The target was a stress-response A/B barrel domain-containing protein from Paenibacillus.

Target sequence: MVEHLVLFKLKETTTSDQRAEIVETLYTLASIEGIVEFSAGVNHSEEGKSNGFEVGMRIAFRDREALDAYLPSGQHQTTIGKIREHFADVIVLDYTH

Starting minibinder sequence: QIEEIELEIREIEFIDEEGREWILNIAAVRIKIGKNVRLRVFVTAKVRGKEIDEEELNERAEELFRELLEKYGEEEVLEKFEEEAKKLVKELAQ

All structures and binding effects described here were computed, and none has been tested by experiment.

The first variant, Leu7→Val, changed a residue in the binder's first strand that packed against the target's Tyr27, Ala30 and Phe38. Relative to the starting sequence, it was predicted to be a far poorer binder. No reliable complex emerged, perhaps because the shorter, β-branched valine could not fill the space among these residues. The starting sequence remained the working design.

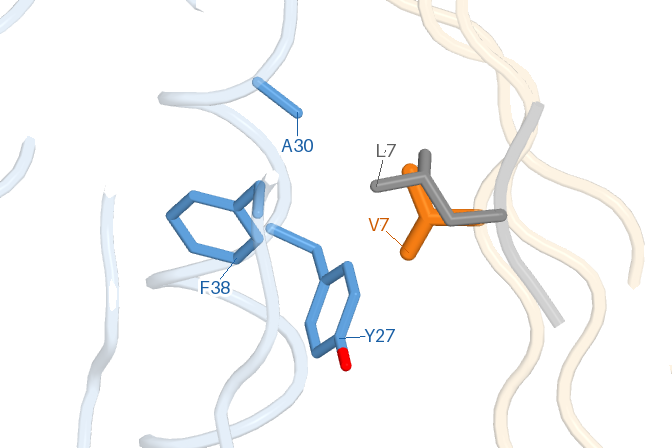
Leu7→Val overlaid on the earlier design's pose, with the old side chain gray, the new one orange, and target Tyr27, Ala30 and Phe38 blue. Dashes in these pictures mark polar contacts in a single prediction; the text counts only contacts that most of the models share.

Val43→Ser altered a third-strand residue that only grazed the target's Ser31. Predicted affinity was much lower, and the binder found no convincing position. So faint a contact hardly explained this; the small, polar serine may instead have weakened the binder's own fold.

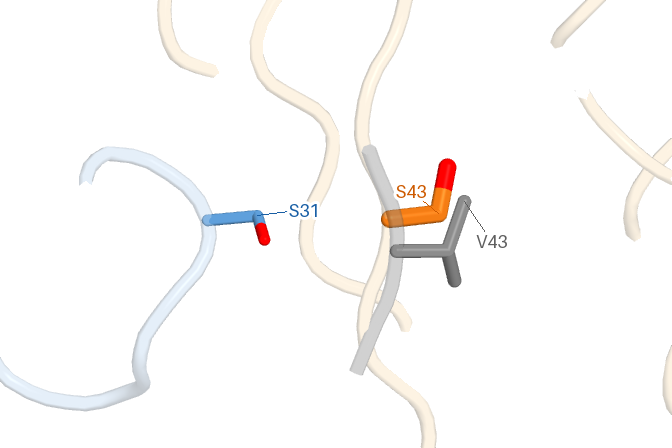
Val43→Ser beside target Ser31.

Ile5→Pro replaced a first-strand side chain resting on the target's Tyr27. The change was predicted to weaken binding severely, and the binding mode became uncertain. Proline lacks a backbone amide hydrogen and fits poorly in strands, so it probably disturbed the sheet as well as the contact.

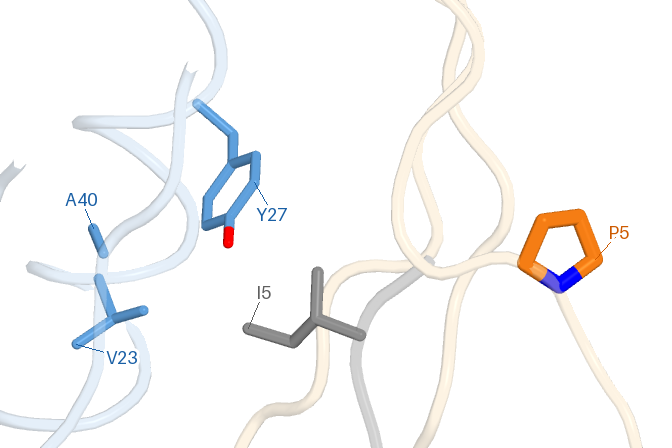
Ile5→Pro overlaid on the earlier pose, with target Val23, Tyr27 and Ala40.

Arg40→Thr/Lys46→Val changed two third-strand residues: Arg40 formed a salt bridge with the target's Glu24, while Lys46 both lay against and paired with its Glu33. The pair made a much poorer binder in the models, with no dependable placement. Removing two positive charges opposite glutamates was a plausible cause, though neither change could be blamed individually.

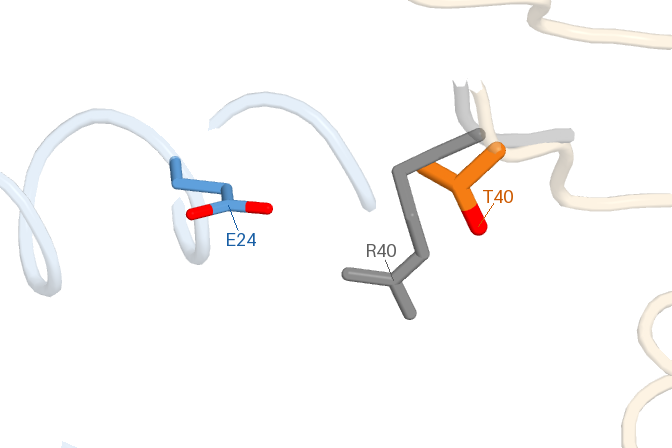
Arg40→Thr overlaid on the earlier pose, with target Glu24.

Ala27→Val enlarged a residue in the binder's second strand that sat against Ala30 and Ser31 of a target helix. Computed affinity fell far below that of the working design. No credible complex formed, suggesting that this close approach left no room for two more methyl groups.

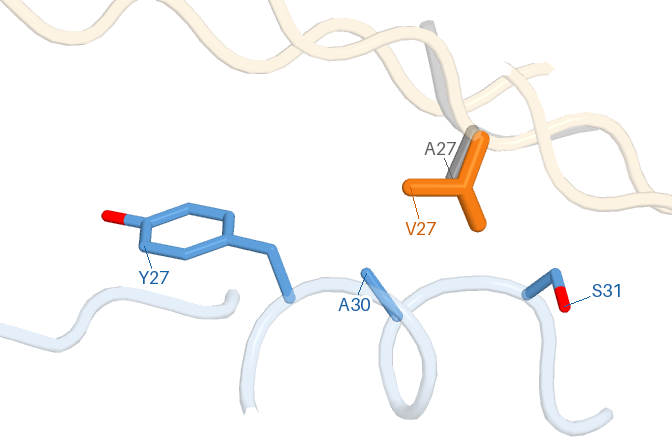
Ala27→Val overlaid on the earlier pose, with target Tyr27, Ala30 and Ser31.

Glu11→Arg reversed a first-strand charge lying near the like-charged Glu33 in a target loop. This was predicted to strengthen binding. Arg11 formed a salt bridge with Glu33, although it also approached the target's positive Arg62. The binder's Asn25 traded packing on Glu33 for a hydrogen bond to it, and Lys46 lost its salt bridge. Turning repulsion into attraction apparently outweighed the costs, and the variant became the working design.

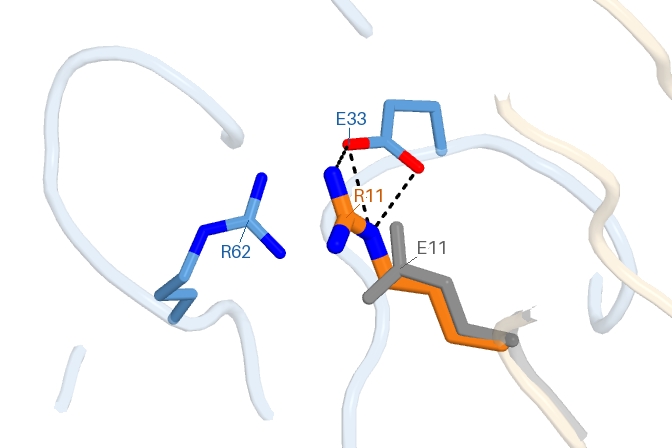
Glu11→Arg with target Glu33 and Arg62.

Leu7→Ile substituted an isomer for the leucine touching the target's Tyr27, Ala30 and Phe38. Relative to the working design, the variant was expected to bind far more poorly. As with valine, its placement was unreliable. Since size and hydrophobicity were preserved, branching close to the backbone was the likely difficulty.

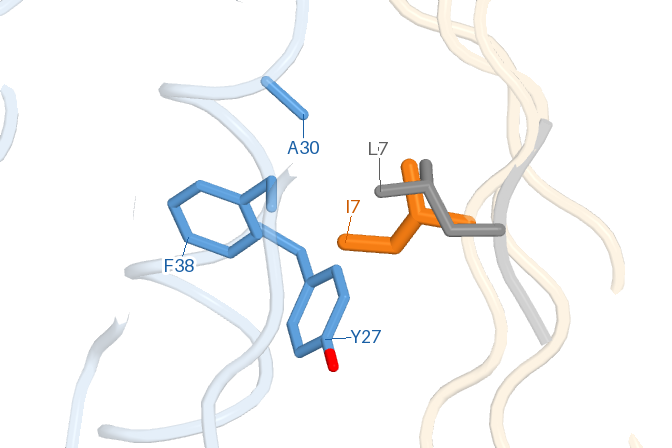
Leu7→Ile overlaid on the earlier pose, with target Tyr27, Ala30 and Phe38.

Asn25→Leu replaced a second-strand amide that packed on the target's Ser31 and hydrogen-bonded to its Glu33. Predicted affinity was sharply lower, and no well-defined complex remained. Leucine has a similar shape but cannot donate that hydrogen bond, which may have left the carboxylate facing an unsuitable nonpolar neighbor.

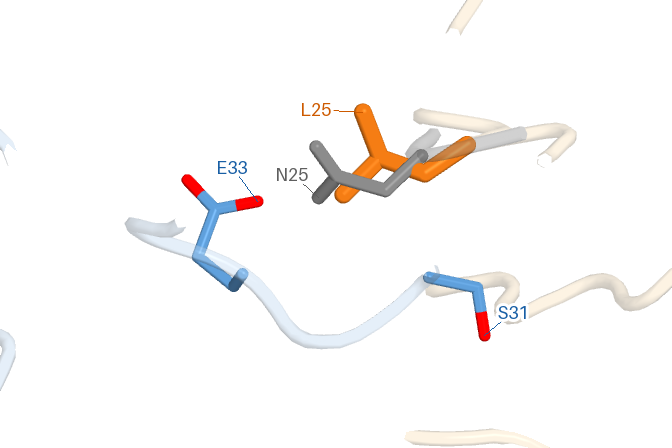
Asn25→Leu with target Ser31 and Glu33.

Val29→Ile lengthened a second-strand side chain lying against the target's Tyr27. The calculations indicated weaker binding. Ile29 still met the tyrosine, but the binder's Phe42 no longer did, so the added carbon may have upset the way these neighbors shared the ring.

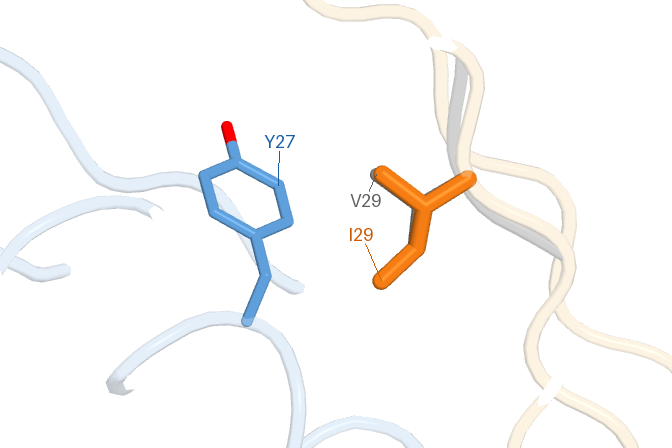
Val29→Ile against target Tyr27.

Ile9→Leu/Glu54→Leu changed two separate regions. Ile9, in the first strand, only brushed the target's Ala30 and residues Ile35 through Phe38; Glu54, in the binder's first helix, packed on target Gln75. Together the changes made a better predicted binder and were carried forward. Leu9 settled against Ala30 and Glu37, while Leu54 kept the Gln75 contact. Closer packing at position 9 or a less polar surface at 54 could have helped, but their contributions were not separated.

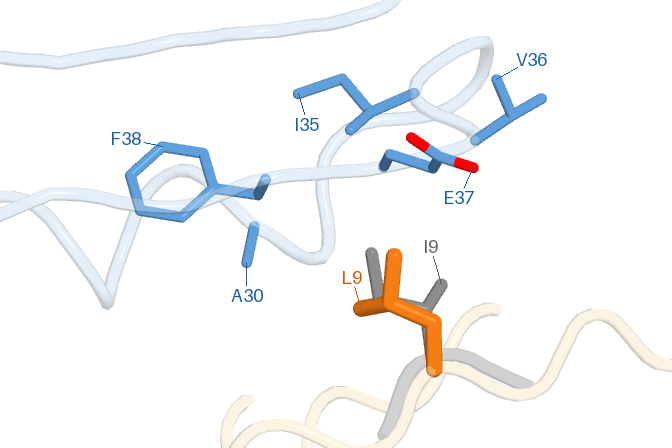
Ile9→Leu with target Ala30, Ile35, Val36, Glu37 and Phe38.

Leu7→Gln put a polar group in place of the leucine contacting the target's Tyr27, Ala30 and Phe38. Modeled affinity was lower than for the working design. Gln7 retained the two aromatic contacts and hydrogen-bonded to the backbone of Phe38, but lost Ala30. Glutamine, unbranched at its β-carbon, seemed able to enter the site, yet its hydrogen bond evidently did not repay the lost hydrophobic packing.

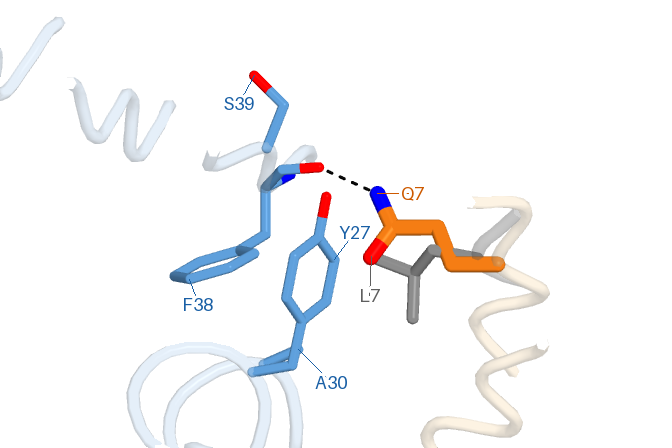
Leu7→Gln with target Tyr27, Ala30, Phe38 and Ser39.

Leu7→Phe/Arg11→Lys changed that same leucine together with the arginine paired to the target's Glu33. The combination was predicted to weaken binding greatly. Phe7 kept all of leucine's partners, but the binder's Leu9 came away from target Ala30. Lys11 remained near target Arg62 without bridging to Glu33, and Asn25 lost its hydrogen bond to that glutamate. Crowding by the ring, the shorter reach of lysine, or both could have been responsible.

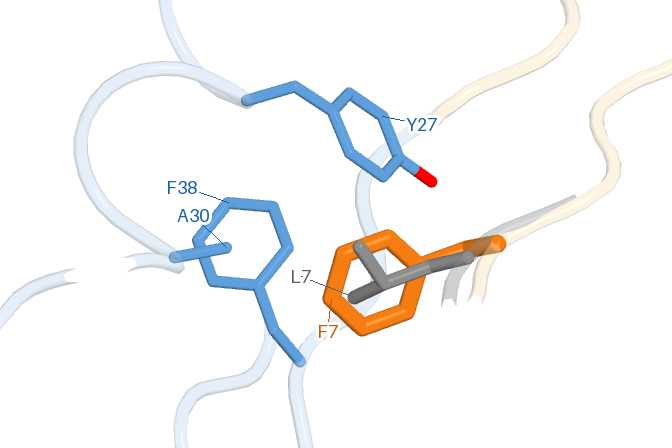
Leu7→Phe with target Tyr27, Ala30 and Phe38.

Val29→Thr/Arg40→Val altered the valine on the target's Tyr27 and the arginine bridging to its Glu24. Relative to the working design, this gave a far poorer predicted binder, which could not be placed with confidence. A hydroxyl in a nonpolar contact and the removal of an ion pair were both possible causes, and the variant did not distinguish them.

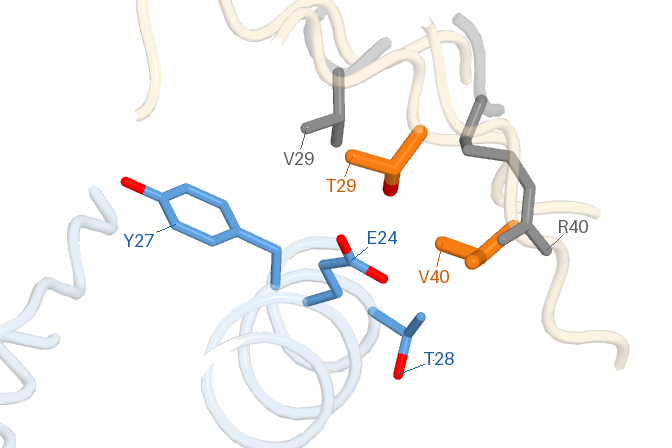
Val29→Thr/Arg40→Val with target Glu24, Tyr27 and Thr28.

Thr44→Asn replaced a third-strand residue that packed on the target's Ser31 and hydrogen-bonded to its backbone. Predicted affinity was higher, and the change joined the working design. Asn44 gave up the backbone bond but stayed against Ser31 and gained a hydrogen bond to target Gln75. The longer amide probably helped by linking two separate parts of the target surface.

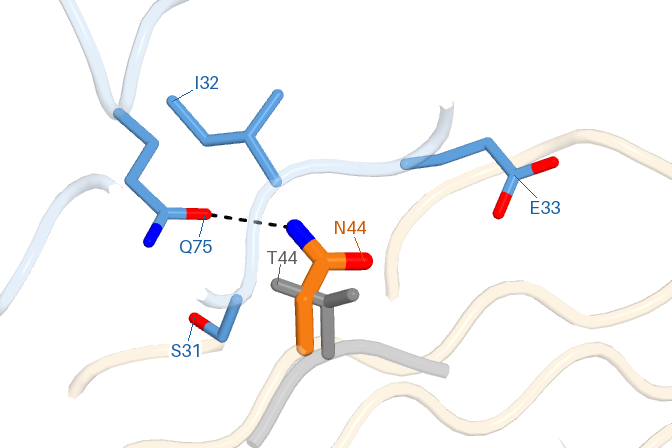
Thr44→Asn with target Ser31, Ile32, Glu33 and Gln75.

Ile23→Met changed a second-strand residue in only glancing contact with the target's Glu33. Binding was computed to weaken. Met23 packed on the glutamate and the binder's Lys46 regained its salt bridge there, but Arg11 and Asn25 both lost their bonds to it. The new contacts appeared to displace a more valuable polar arrangement.

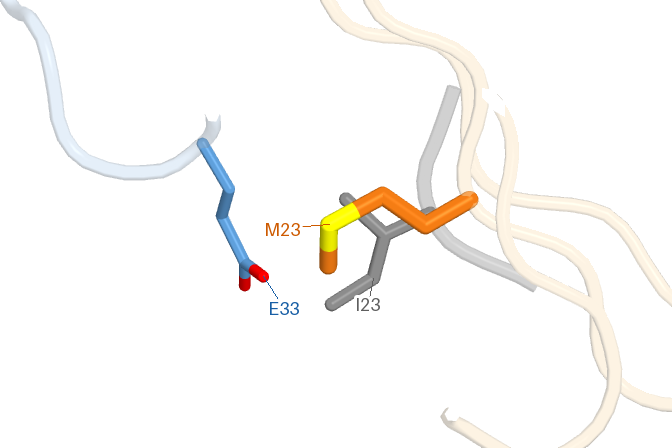
Ile23→Met beside target Glu33.

Leu7→Gly removed the side chain that met the target's Tyr27, Ala30 and Phe38. The variant was modeled as a much poorer binder. Gly7 scarcely reached Tyr27, and although the binder's Leu9 picked up target Glu37, its Ile2 lost contact with target Val23. An unfilled space and a more flexible strand were the likely penalties.

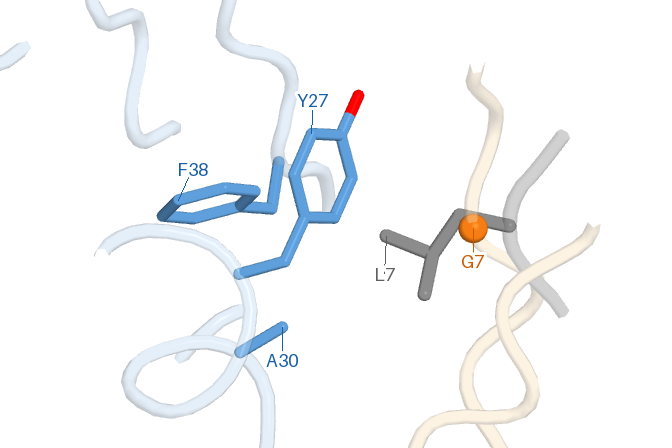
Leu7→Gly with target Tyr27, Ala30 and Phe38.

Asn25→Phe/Phe42→Thr replaced the amide touching the target's Ser31 and Glu33 and the third-strand ring lying on its Tyr27 and Thr28. Expected affinity was far lower. Phe25 packed on Ser31 and Glu33 without a hydrogen bond, while Arg11 moved away from target Glu33 and Arg62, and Lys46 took over the salt bridge. Thr42 lost Tyr27 but kept Thr28, forming hydrogen bonds to its backbone and to Ser31. These bonds apparently could not offset the combined losses, though neither change was tested alone.

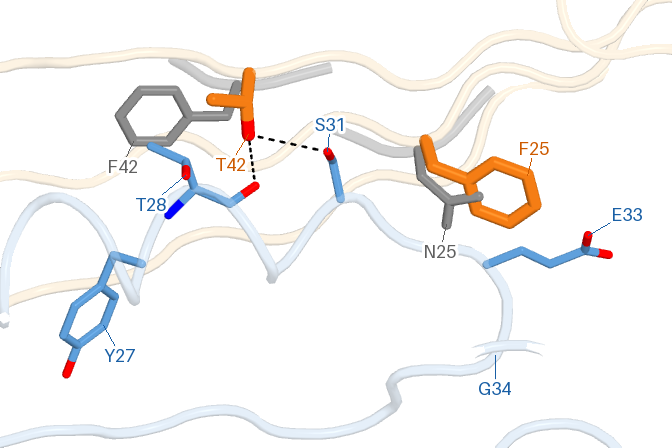
Asn25→Phe/Phe42→Thr with target Tyr27, Thr28, Ser31, Glu33 and Gly34.

Leu9→Phe enlarged the first-strand residue packed against the target's Ala30. This was predicted to weaken binding markedly. Phe9 made only marginal contact with Ala30, Ser31 and Ile35, suggesting that the rigid ring could not settle where leucine had.

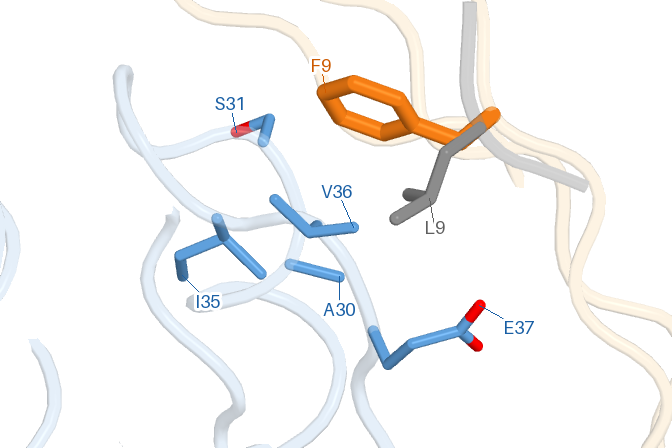
Leu9→Phe with target Ala30, Ser31, Ile35, Val36 and Glu37.

The best design overall carried Ile9→Leu/Glu11→Arg/Thr44→Asn/Glu54→Leu. It was predicted to bind far better than the starting sequence, with a confidently modeled interface.

Final sequence: QIEEIELELRRIEFIDEEGREWILNIAAVRIKIGKNVRLRVFVNAKVRGKEIDLEELNERAEELFRELLEKYGEEEVLEKFEEEAKKLVKELAQ

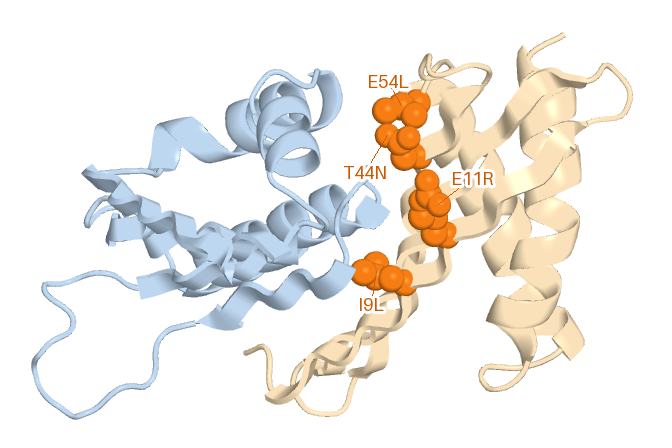
The final complex, with the target pale blue, the binder pale orange, and side chains that differ from the start as orange spheres.

The predictions favored a binder that laid closely fitted nonpolar side chains along the target helix bearing Tyr27 and Ala30. Leucine at binder position 7, reaching across to target Phe38, was preferred to every alternative tried. The binder's Ile5, Val29 and Phe42 shared the tyrosine, Leu9 covered Ala30, and the small Ala27 allowed a close approach to Ala30 and Ser31. Farther along, binder Ile2 met target Ala20 and Val23, and binder Ile31 met Glu24, though neither position was varied.

Around this core, the models favored complementary charges and amides: binder Arg11 and Asn25 at target Glu33, and binder Asn44 at Ser31 and Gln75, with Leu54 alongside. The binder's Arg38 paired with target Glu24. Arg40 no longer showed that salt bridge in the final model, although both double variants that replaced it fared badly.

The predictions argued against a negative charge facing Glu33, nonpolar changes that disrupted its polar partners, β-branching at binder position 7, and extra bulk at positions 9, 27 and 29. They also disfavored proline at position 5 and serine at 43, where the binder's own sheet was probably at stake.